# Reading a minibinder interface, substitution by substitution

The target is a GTP-binding protein from Pseudomonadota, or possibly one domain of it: MQVDHHDLYQEFPEFKDAIEALKTSNAYFARQFASYSRLTGKVEDLEEHDMPVADFTMEDMKKQRVKLKDEIYHLLLAFRAGQQSVKA

The starting design is a 92-residue minibinder: SPSPAEARDRERRRLMLIFVQYSVQFSQLREEFERKKAAGAGIDVPAIEERLAAYEKKDRLINNPEPLENEELAAALREIKTILDEIQALLQ

Structure prediction before any mutation:
């Protein structure tokens, strides 16, 4: 697998255990994680091979990627909140 | 102000954050249950198992490929909260 700068494990190293846990235990999270990975790969593939797409298409894909990252971050925060609620 | 579609999408995302929080709580309560059951603790095993099954039914409903409307999703999450609270109390 190619190393890219949008690897969620690298972007959220403090959430490694949460990512692993949620990928296997929550289908919604797994779908959002996979969508981020797929969109990242598509953007990088288009940039790497200079494929002819309209500029607004590339920018739209990058905006969607940012939205997915933000949602995934908040899902990871929800994981920590859930852990704290049981232990309290 | 957001369009009706944007408002529905934002609310769904909010509800899914709550769902994830609850799914973590459930996993931890199930692990605690299995530990206490194996240790022969004096817990009400049938009562807890009934509630574990009730949670699993709601989980399948929420994760159904045909999505719930937001009102139905919110109602399912309120029921999940009740189920989790009951399991936690029964494990005391």
């Amino acid at each position: 697998m190619q190393v890219d700068h949008h690897d969620l494990y690298q972007e959220f190293p403090e959430f490694k255990d949460a990512i692993e846990a949620l990928k296997t235990s929550n289908a919604y999270f797994a779908r959002q994680f996979a969508s981020y990975s797929r969109l990242t790969g598509k953007v990088e593939d288009l940039e790497e091979h200079d494929m002819p797409v309209a500029d607004f298409t590339m920018e739209d894909m990058k905006k969607q990627r940012v939205k997915l990252k933000d949602e995934i971050y908040h899902l990871l925060l929800a994981f920590r909140a859930g852990q704290q609620s049981v232990k309290a | 102000s957001p369009s009706p579609a944007e408002a529905r999408d934002r609310e769904r995302r909010r509800l899914m954050l709550i769902f994830v929080q609850y799914s973590v709580q459930f996993s931890q309560l199930r692990e605690e249950f299995e530990r206490k059951k194996a240790a022969g603790a004096g817990i009400d095993v049938p009562a807890i198992e009934e509630r574990l099954a009730a949670y699993e039914k709601k989980d399948r409903l929420i994760n159904n490929p045909e999505p719930l409307e937001n009102e139905e999703l919110a109602a399912a999450l309120r029921e999940i909260k009740t189920i989790l609270d009951e399991i936690q109390a029964l494990l005391q």

The site is largely helical and joins two stretches of the target, Leu22 to Arg31 and Lys67 to Val86, with Asn26 in a loop. The binder lays its first helix across them, while its second helix brings Asn63 against target Ala27. Every structure and binding effect described here is predicted by computation, not measured.

Each round makes substitutions in the current lead, the best binder so far.

## The middle and far end of the first helix

What happens when p.Val20Ala is paired with p.Gln28Lys? The variant scores below the starting design, which remains the current lead. Binder Val20 rests against target Leu22 and Ala78, and binder Gln28 against target Val86. The variant cannot be placed reliably on the target, so its contacts are unknown. Alanine may leave a hydrophobic gap, but either substitution could be responsible.

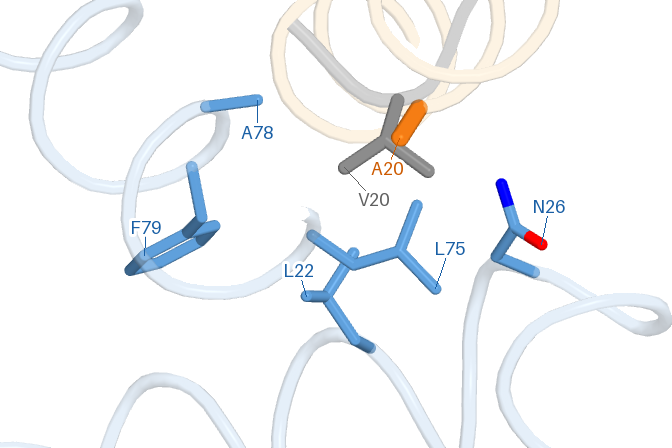
The site of p.Val20Ala, with the old side chain gray, the new one orange, and target Leu22, Asn26, Leu75, Ala78 and Phe79 blue. Only one of the repeated predictions is pictured each time, with dashes for its possible hydrogen bonds; the text counts only contacts that most of the models share.

How do p.Val24His and p.Gln25His fare together? The calculation disfavors them. In the current lead, Val24 nestles against target Phe79, Gly82 and Gln83, while Gln25 meets target Ser85 and Val86. No dependable arrangement emerges for the histidines, whose rigid, polar rings may fit poorly where the helices approach closely.

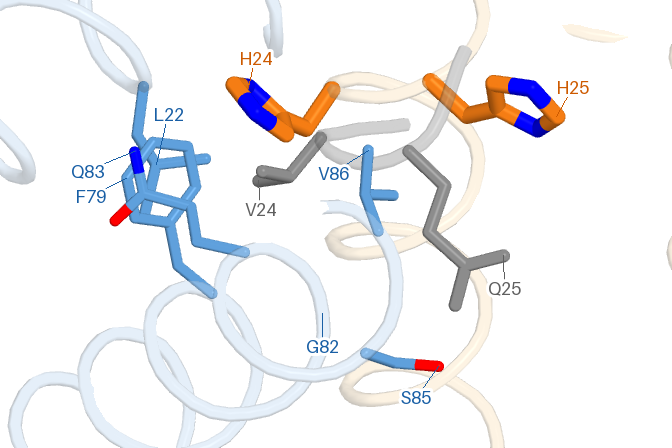
Substitutions p.Val24His and p.Gln25His beside target Phe79, Gly82, Gln83, Ser85 and Val86.

What about p.Val24Leu alone? It scores below the current lead. Leucine keeps valine's hydrophobic character but reaches farther, and the modelled complex becomes uncertain. The likely lesson is that shape matters beside target Phe79 and Gly82: glycine lets a neighboring helix come close, which may leave little room for a longer side chain.

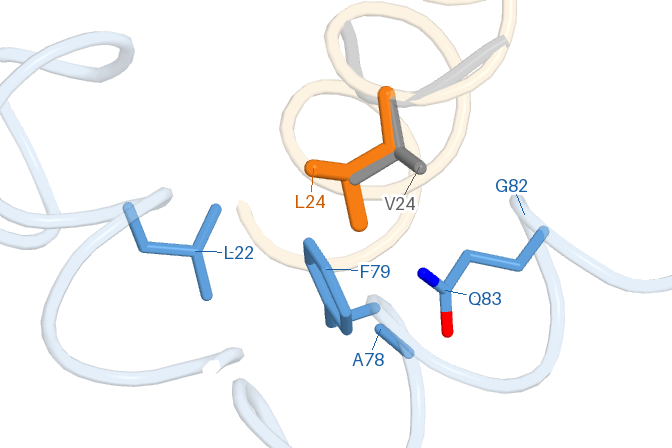
The p.Val24Leu variant overlaid on the earlier design's pose, near target Phe79, Gly82 and Gln83.

Where does the combination of p.Val20Leu, p.Ser23Thr and p.Gln28Val land? It is disfavored by the calculation. Binder Ser23 had formed a hydrogen bond with target Asn26, alongside the packing at binder positions 20 and 28. Added bulk at 20 or 23 could disturb that fit, though there is no trustworthy structure to confirm it.

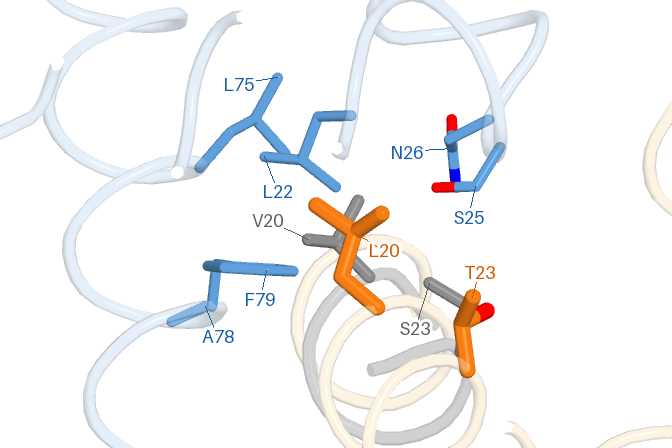
Substitutions p.Val20Leu and p.Ser23Thr with target Leu22, Ser25, Asn26 and Ala78.

## Along the target helix from Lys67 to Val86

What follows from p.Arg13Gly, p.Met16Tyr and p.Val24Leu? The trio scores below the current lead. Beforehand, binder Arg13 lies against target Glu71 and binder Met16 against target Tyr28; afterward, the placement is unclear. Glycine tends to loosen a helix, but the leucine at 24, already disfavored alone, could be explanation enough.

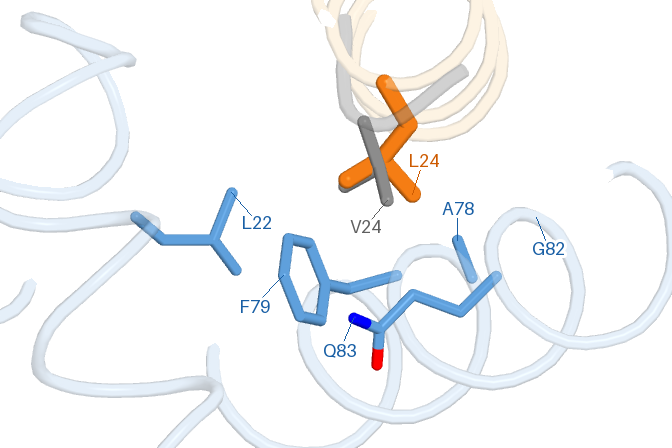
Substitution p.Val24Leu among target Leu22, Ala78, Phe79, Gly82 and Gln83.

How does the calculation treat p.Gln25Arg? It disfavors the change. The neutral glutamine lies along target Ser85 and Val86, whereas the arginine variant has no well-defined position. A long, positive side chain may be a poor match for neighbors that offer no opposite charge.

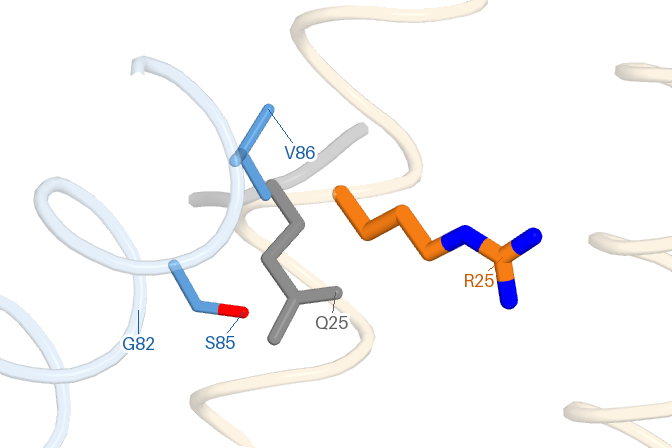
Substitution p.Gln25Arg facing target Gly82, Ser85 and Val86.

Does p.Gln21Ser make a difference? Yes, it scores below the current lead. Binder Gln21 spans target Ala78, Ala81 and Gly82, a patch of small residues. Serine is shorter and less inclined to form a helix, so it may fail to cover that surface, although its own contacts are unresolved.

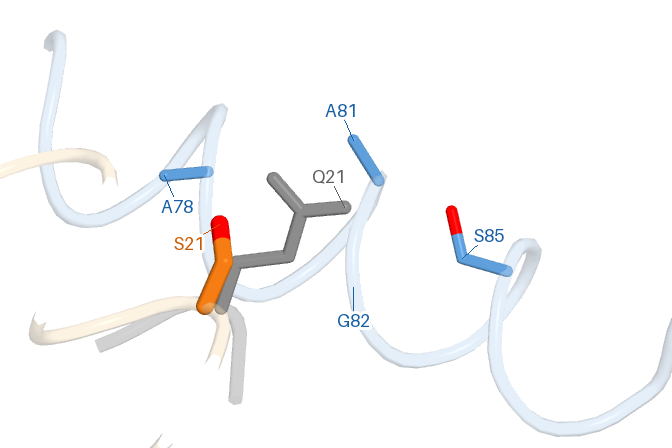
Substitution p.Gln21Ser opposite target Ala78, Ala81, Gly82 and Ser85.

And p.Gln25Trp? This substitution is disfavored. Glutamine's contacts with target Ser85 and Val86 give way to an uncertain model. Since both arginine and tryptophan do poorly here, excess bulk is a more economical explanation than charge.

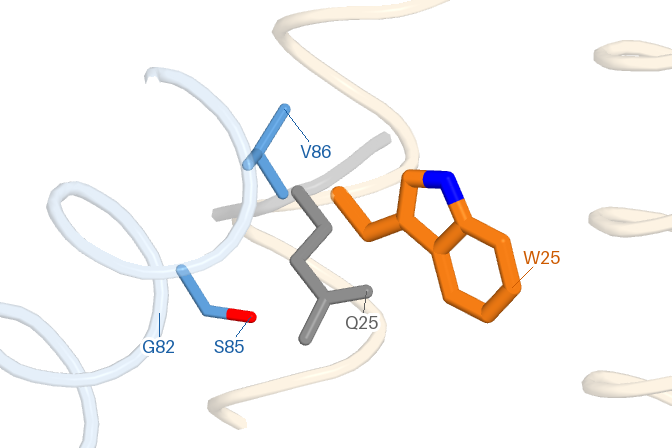
Substitution p.Gln25Trp next to target Gly82, Ser85 and Val86.

## Around target Leu22, Ala78 and Phe79

What comes of combining p.Val20Met with p.Ser23His? The pair scores below the current lead. Both enlarge a small binder residue, one touching target Leu22 and Ala78, the other hydrogen-bonded to target Asn26. The new side chains may have unsuitable shapes, but the prediction neither locates them firmly nor separates their effects.

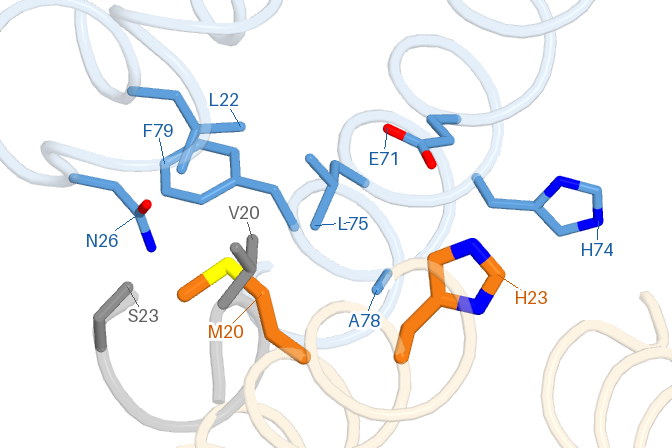
Substitutions p.Val20Met and p.Ser23His near target Leu22, Asn26, Leu75, Ala78 and Phe79.

How does a variant carrying p.Val20Leu, p.Val24Leu and p.Gln28Ile compare? The calculation disfavors it. The original residues cover a largely nonpolar strip that includes target Leu22, Phe79 and Val86, yet these greasier replacements yield no convincing complex. Matching a surface's hydrophobicity is apparently not enough.

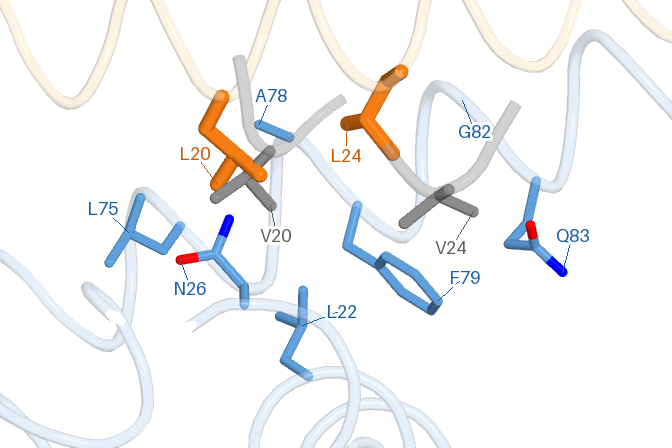
Substitutions p.Val20Leu and p.Val24Leu with target Leu22, Ala78, Phe79 and Gly82.

What is the effect of p.Gln21Ser, p.Gln28Asn and p.Gln88Val? Together they score below the current lead. Binder Gln88, in the third helix, has no lasting contact with the target, while the other two substitutions shorten residues that do. The new interface is undetermined, and the serine at 21, disfavored by itself, may account for the result.

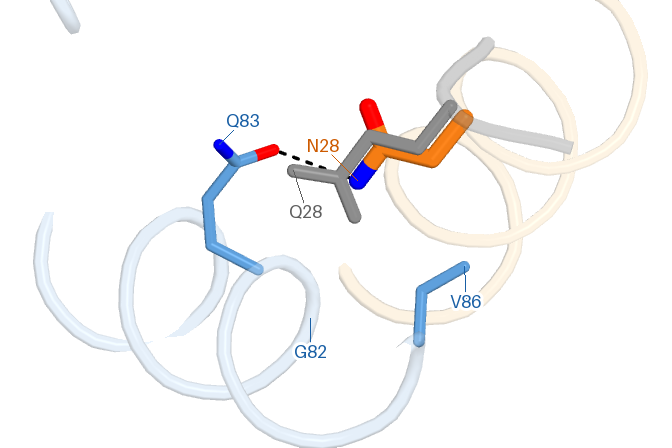
Substitution p.Gln28Asn beside target Gly82, Gln83 and Val86.

Suppose the substitutions are p.Leu17Lys, p.Val20His and p.Gln25Leu: what then? The variant is disfavored by the calculation. Binder Leu17 leans on target His74 and Leu75, a helical turn from binder Val20. Putting a charge and a polar ring into this stretch could be costly, as could losing the glutamine at 25, but the model is too uncertain to say.

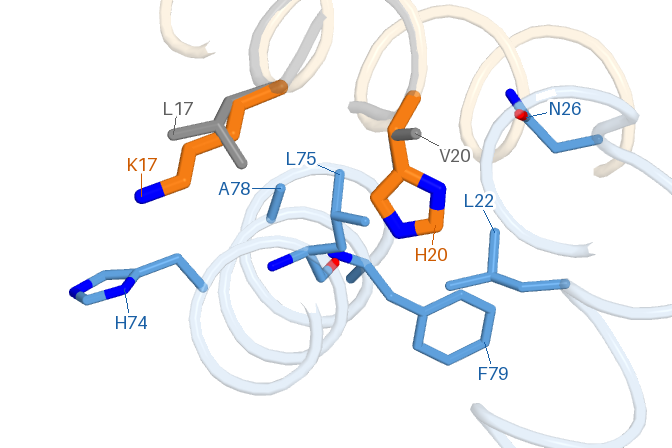
Substitutions p.Val20His and p.Leu17Lys overlaid on the earlier design's pose, with target Leu22, His74, Leu75 and Ala78.

How do p.Val24Ile and p.Gln28Asn perform? They score below the current lead. Isoleucine adds a carbon where valine meets target Phe79 and Gly82, and asparagine removes one where glutamine reaches target Val86. Neither can be positioned with confidence. The result fits a tight space at binder position 24 without isolating that cause.

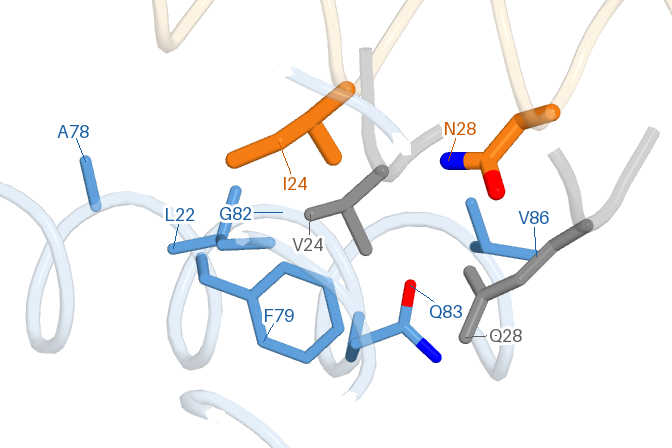
Substitutions p.Val24Ile and p.Gln28Asn alongside target Phe79, Gly82, Gln83 and Val86.

## Target Tyr28, the Asn26 loop and the Glu71 region

What does p.Met16Lys do? The calculation disfavors it. Methionine lays a flexible, nonpolar chain against target Tyr28. Lysine is similarly flexible but ends in a charge that prefers water, which may explain why the variant finds no clear footing.

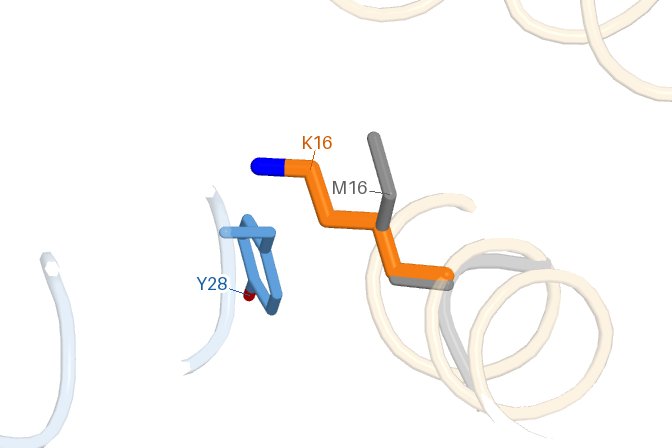
The p.Met16Lys variant overlaid on the earlier design's pose, beside target Tyr28.

Where does p.Arg13Gln leave the design? It scores about level, so the starting design stays the current lead. Arginine touches target Glu71 but sits near the like charge of target Lys67. Glutamine removes that charge and only grazes Glu71, while binder Gln21 loses its contact with target Ala78. Reduced repulsion and reduced packing may cancel.

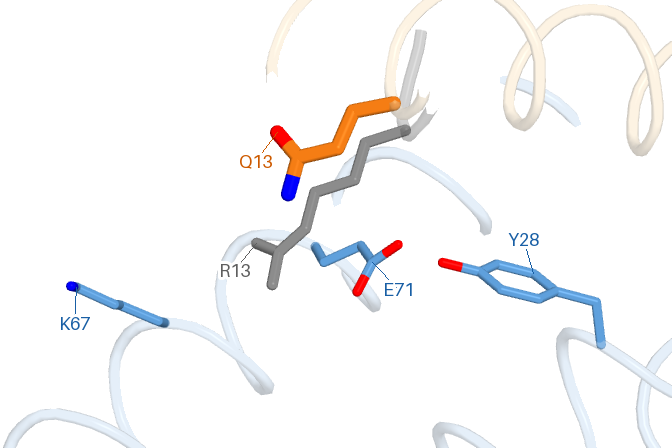
Substitution p.Arg13Gln with target Tyr28, Lys67 and Glu71.

How does p.Met16Trp fare? It scores far above the current lead and takes its place. Tryptophan keeps the contact with target Tyr28 and extends to target Asn26. Elsewhere, binder Asn63 gains hydrogen bonds to the backbone of target Ser25 and Ala27. The broad ring may help seat both binder helices around this loop.

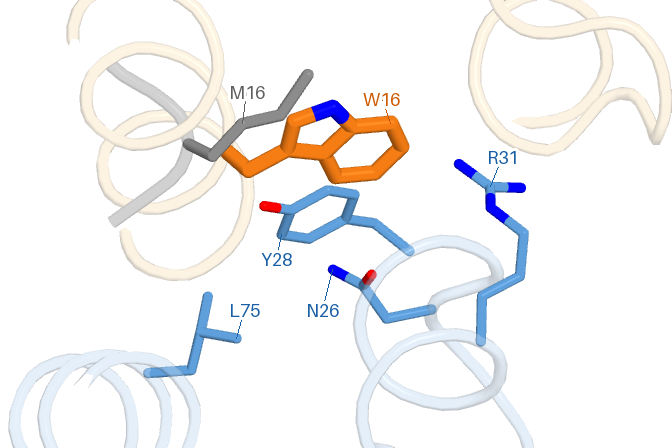
Substitution p.Met16Trp among target Asn26, Tyr28, Arg31 and Leu75.

With Trp16 carried forward, what do p.Arg13Asn, p.Val24Arg and p.Pro67Leu bring? The variant scores far below the current lead. Binder Arg13 had rested on target Glu71, and Pro67, in a binder loop, had only brushed target Arg31. No reliable complex remains. Arginine in the close quarters by target Phe79 and Gly82 is a plausible culprit, though it is not tested alone.

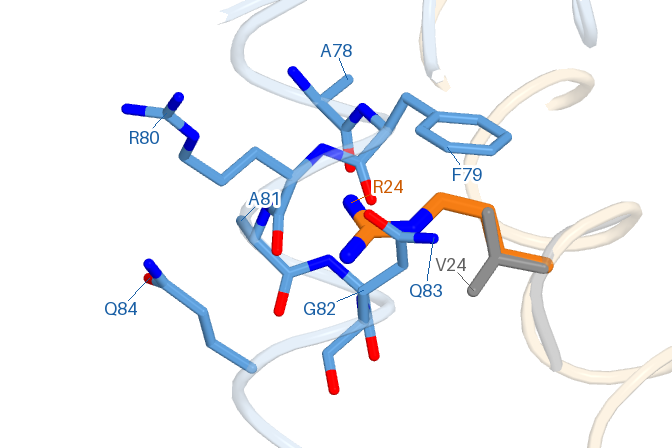
Substitution p.Val24Arg overlaid on the earlier design's pose, against target residues Ala78 through Gln84.

What happens with p.Trp16Met and p.Ser23Gln? The calculation strongly favors the pair, making this the current lead. Binder Ser23 had no persistent contact in the Trp16 design, whereas Gln23 hydrogen-bonds to target Asn26 and the backbone of target Ser25. Binder Met16 keeps target Tyr28 but gives up target Asn26, which binder Phe19 now touches.

Because methionine is restored, this design differs from the start only by Gln23, so the gain over the start belongs to that residue. Its longer reach and its amide, which can both donate and accept hydrogen bonds, probably suit the loop. Trp16 together with Gln23 is untested.

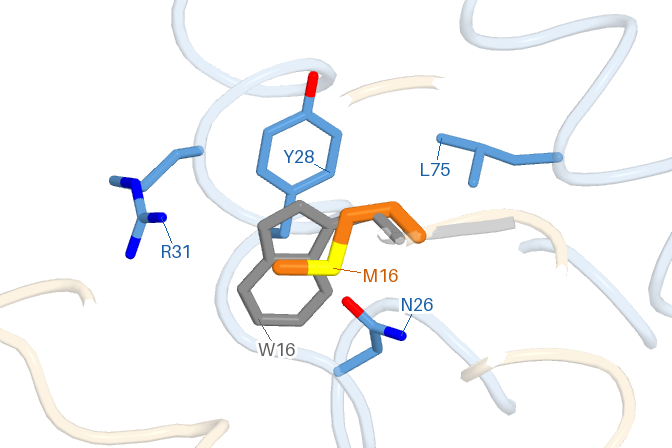
Substitution p.Trp16Met near target Asn26, Tyr28, Arg31 and Leu75.

How do p.Arg13Leu, p.Leu17Gln and p.Gln28Ala compare on this background? They score above the current lead, and all three are kept. Where arginine met only target Glu71, binder Leu13 also reaches target His74 and Leu75. Binder Gln17 retains target His74 and Ala78 but releases Leu75, and binder Ala28 still touches target Val86. Binder Asp9 also gains a salt bridge with target Lys67. Broader packing at 13 and this charge pairing may drive the gain, but the round cannot apportion credit.

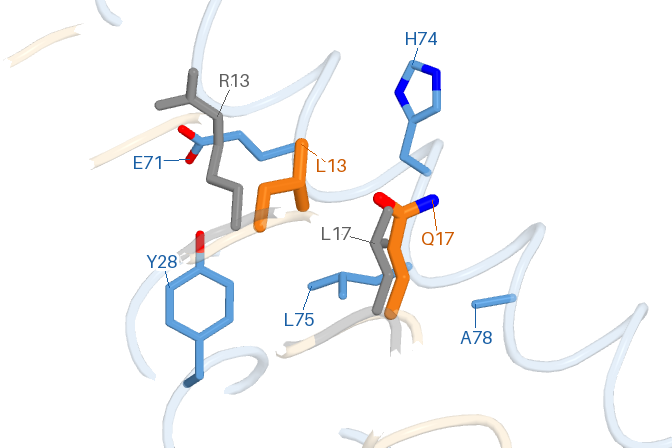
Substitutions p.Leu17Gln and p.Arg13Leu with target Tyr28, Glu71, His74, Leu75 and Ala78.

## The interface as a whole

The best design overall carries p.Arg13Leu, p.Leu17Gln, p.Ser23Gln and p.Gln28Ala. It scores far above the start, and its interface is predicted with confidence.

Its sequence is: SPSPAEARDRERLRLMQIFVQYQVQFSALREEFERKKAAGAGIDVPAIEERLAAYEKKDRLINNPEPLENEELAAALREIKTILDEIQALLQ

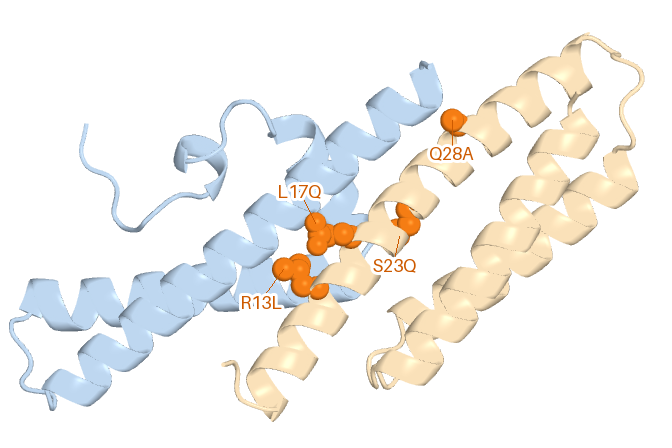
The whole final complex, with the target pale blue, the binder pale orange and the side chains that differ from the start as orange spheres.

What, then, does this target want? The predictions favor a binder helix with compact hydrophobic residues at its center: Val20 against target Leu22, Ala78 and Phe79, and Val24 against target Phe79, Gly82 and Gln83. They favor glutamine at binder positions 21 and 25, and especially at 23, where it joins binder Asn63 in hydrogen bonding around the target's Asn26 loop. Binder position 16 suits a sizable nonpolar side chain, methionine or tryptophan, on target Tyr28. Binder Leu13, Gln17 and Ala28 are favored as a set, with binder Asp9 pairing with target Lys67.

The same predictions argue against lysine at binder position 16, serine at 21, a larger residue at 24, and arginine or tryptophan at 25. Every replacement of binder Val20 also falls short, though always alongside other substitutions, so keeping valine there is the cautious choice.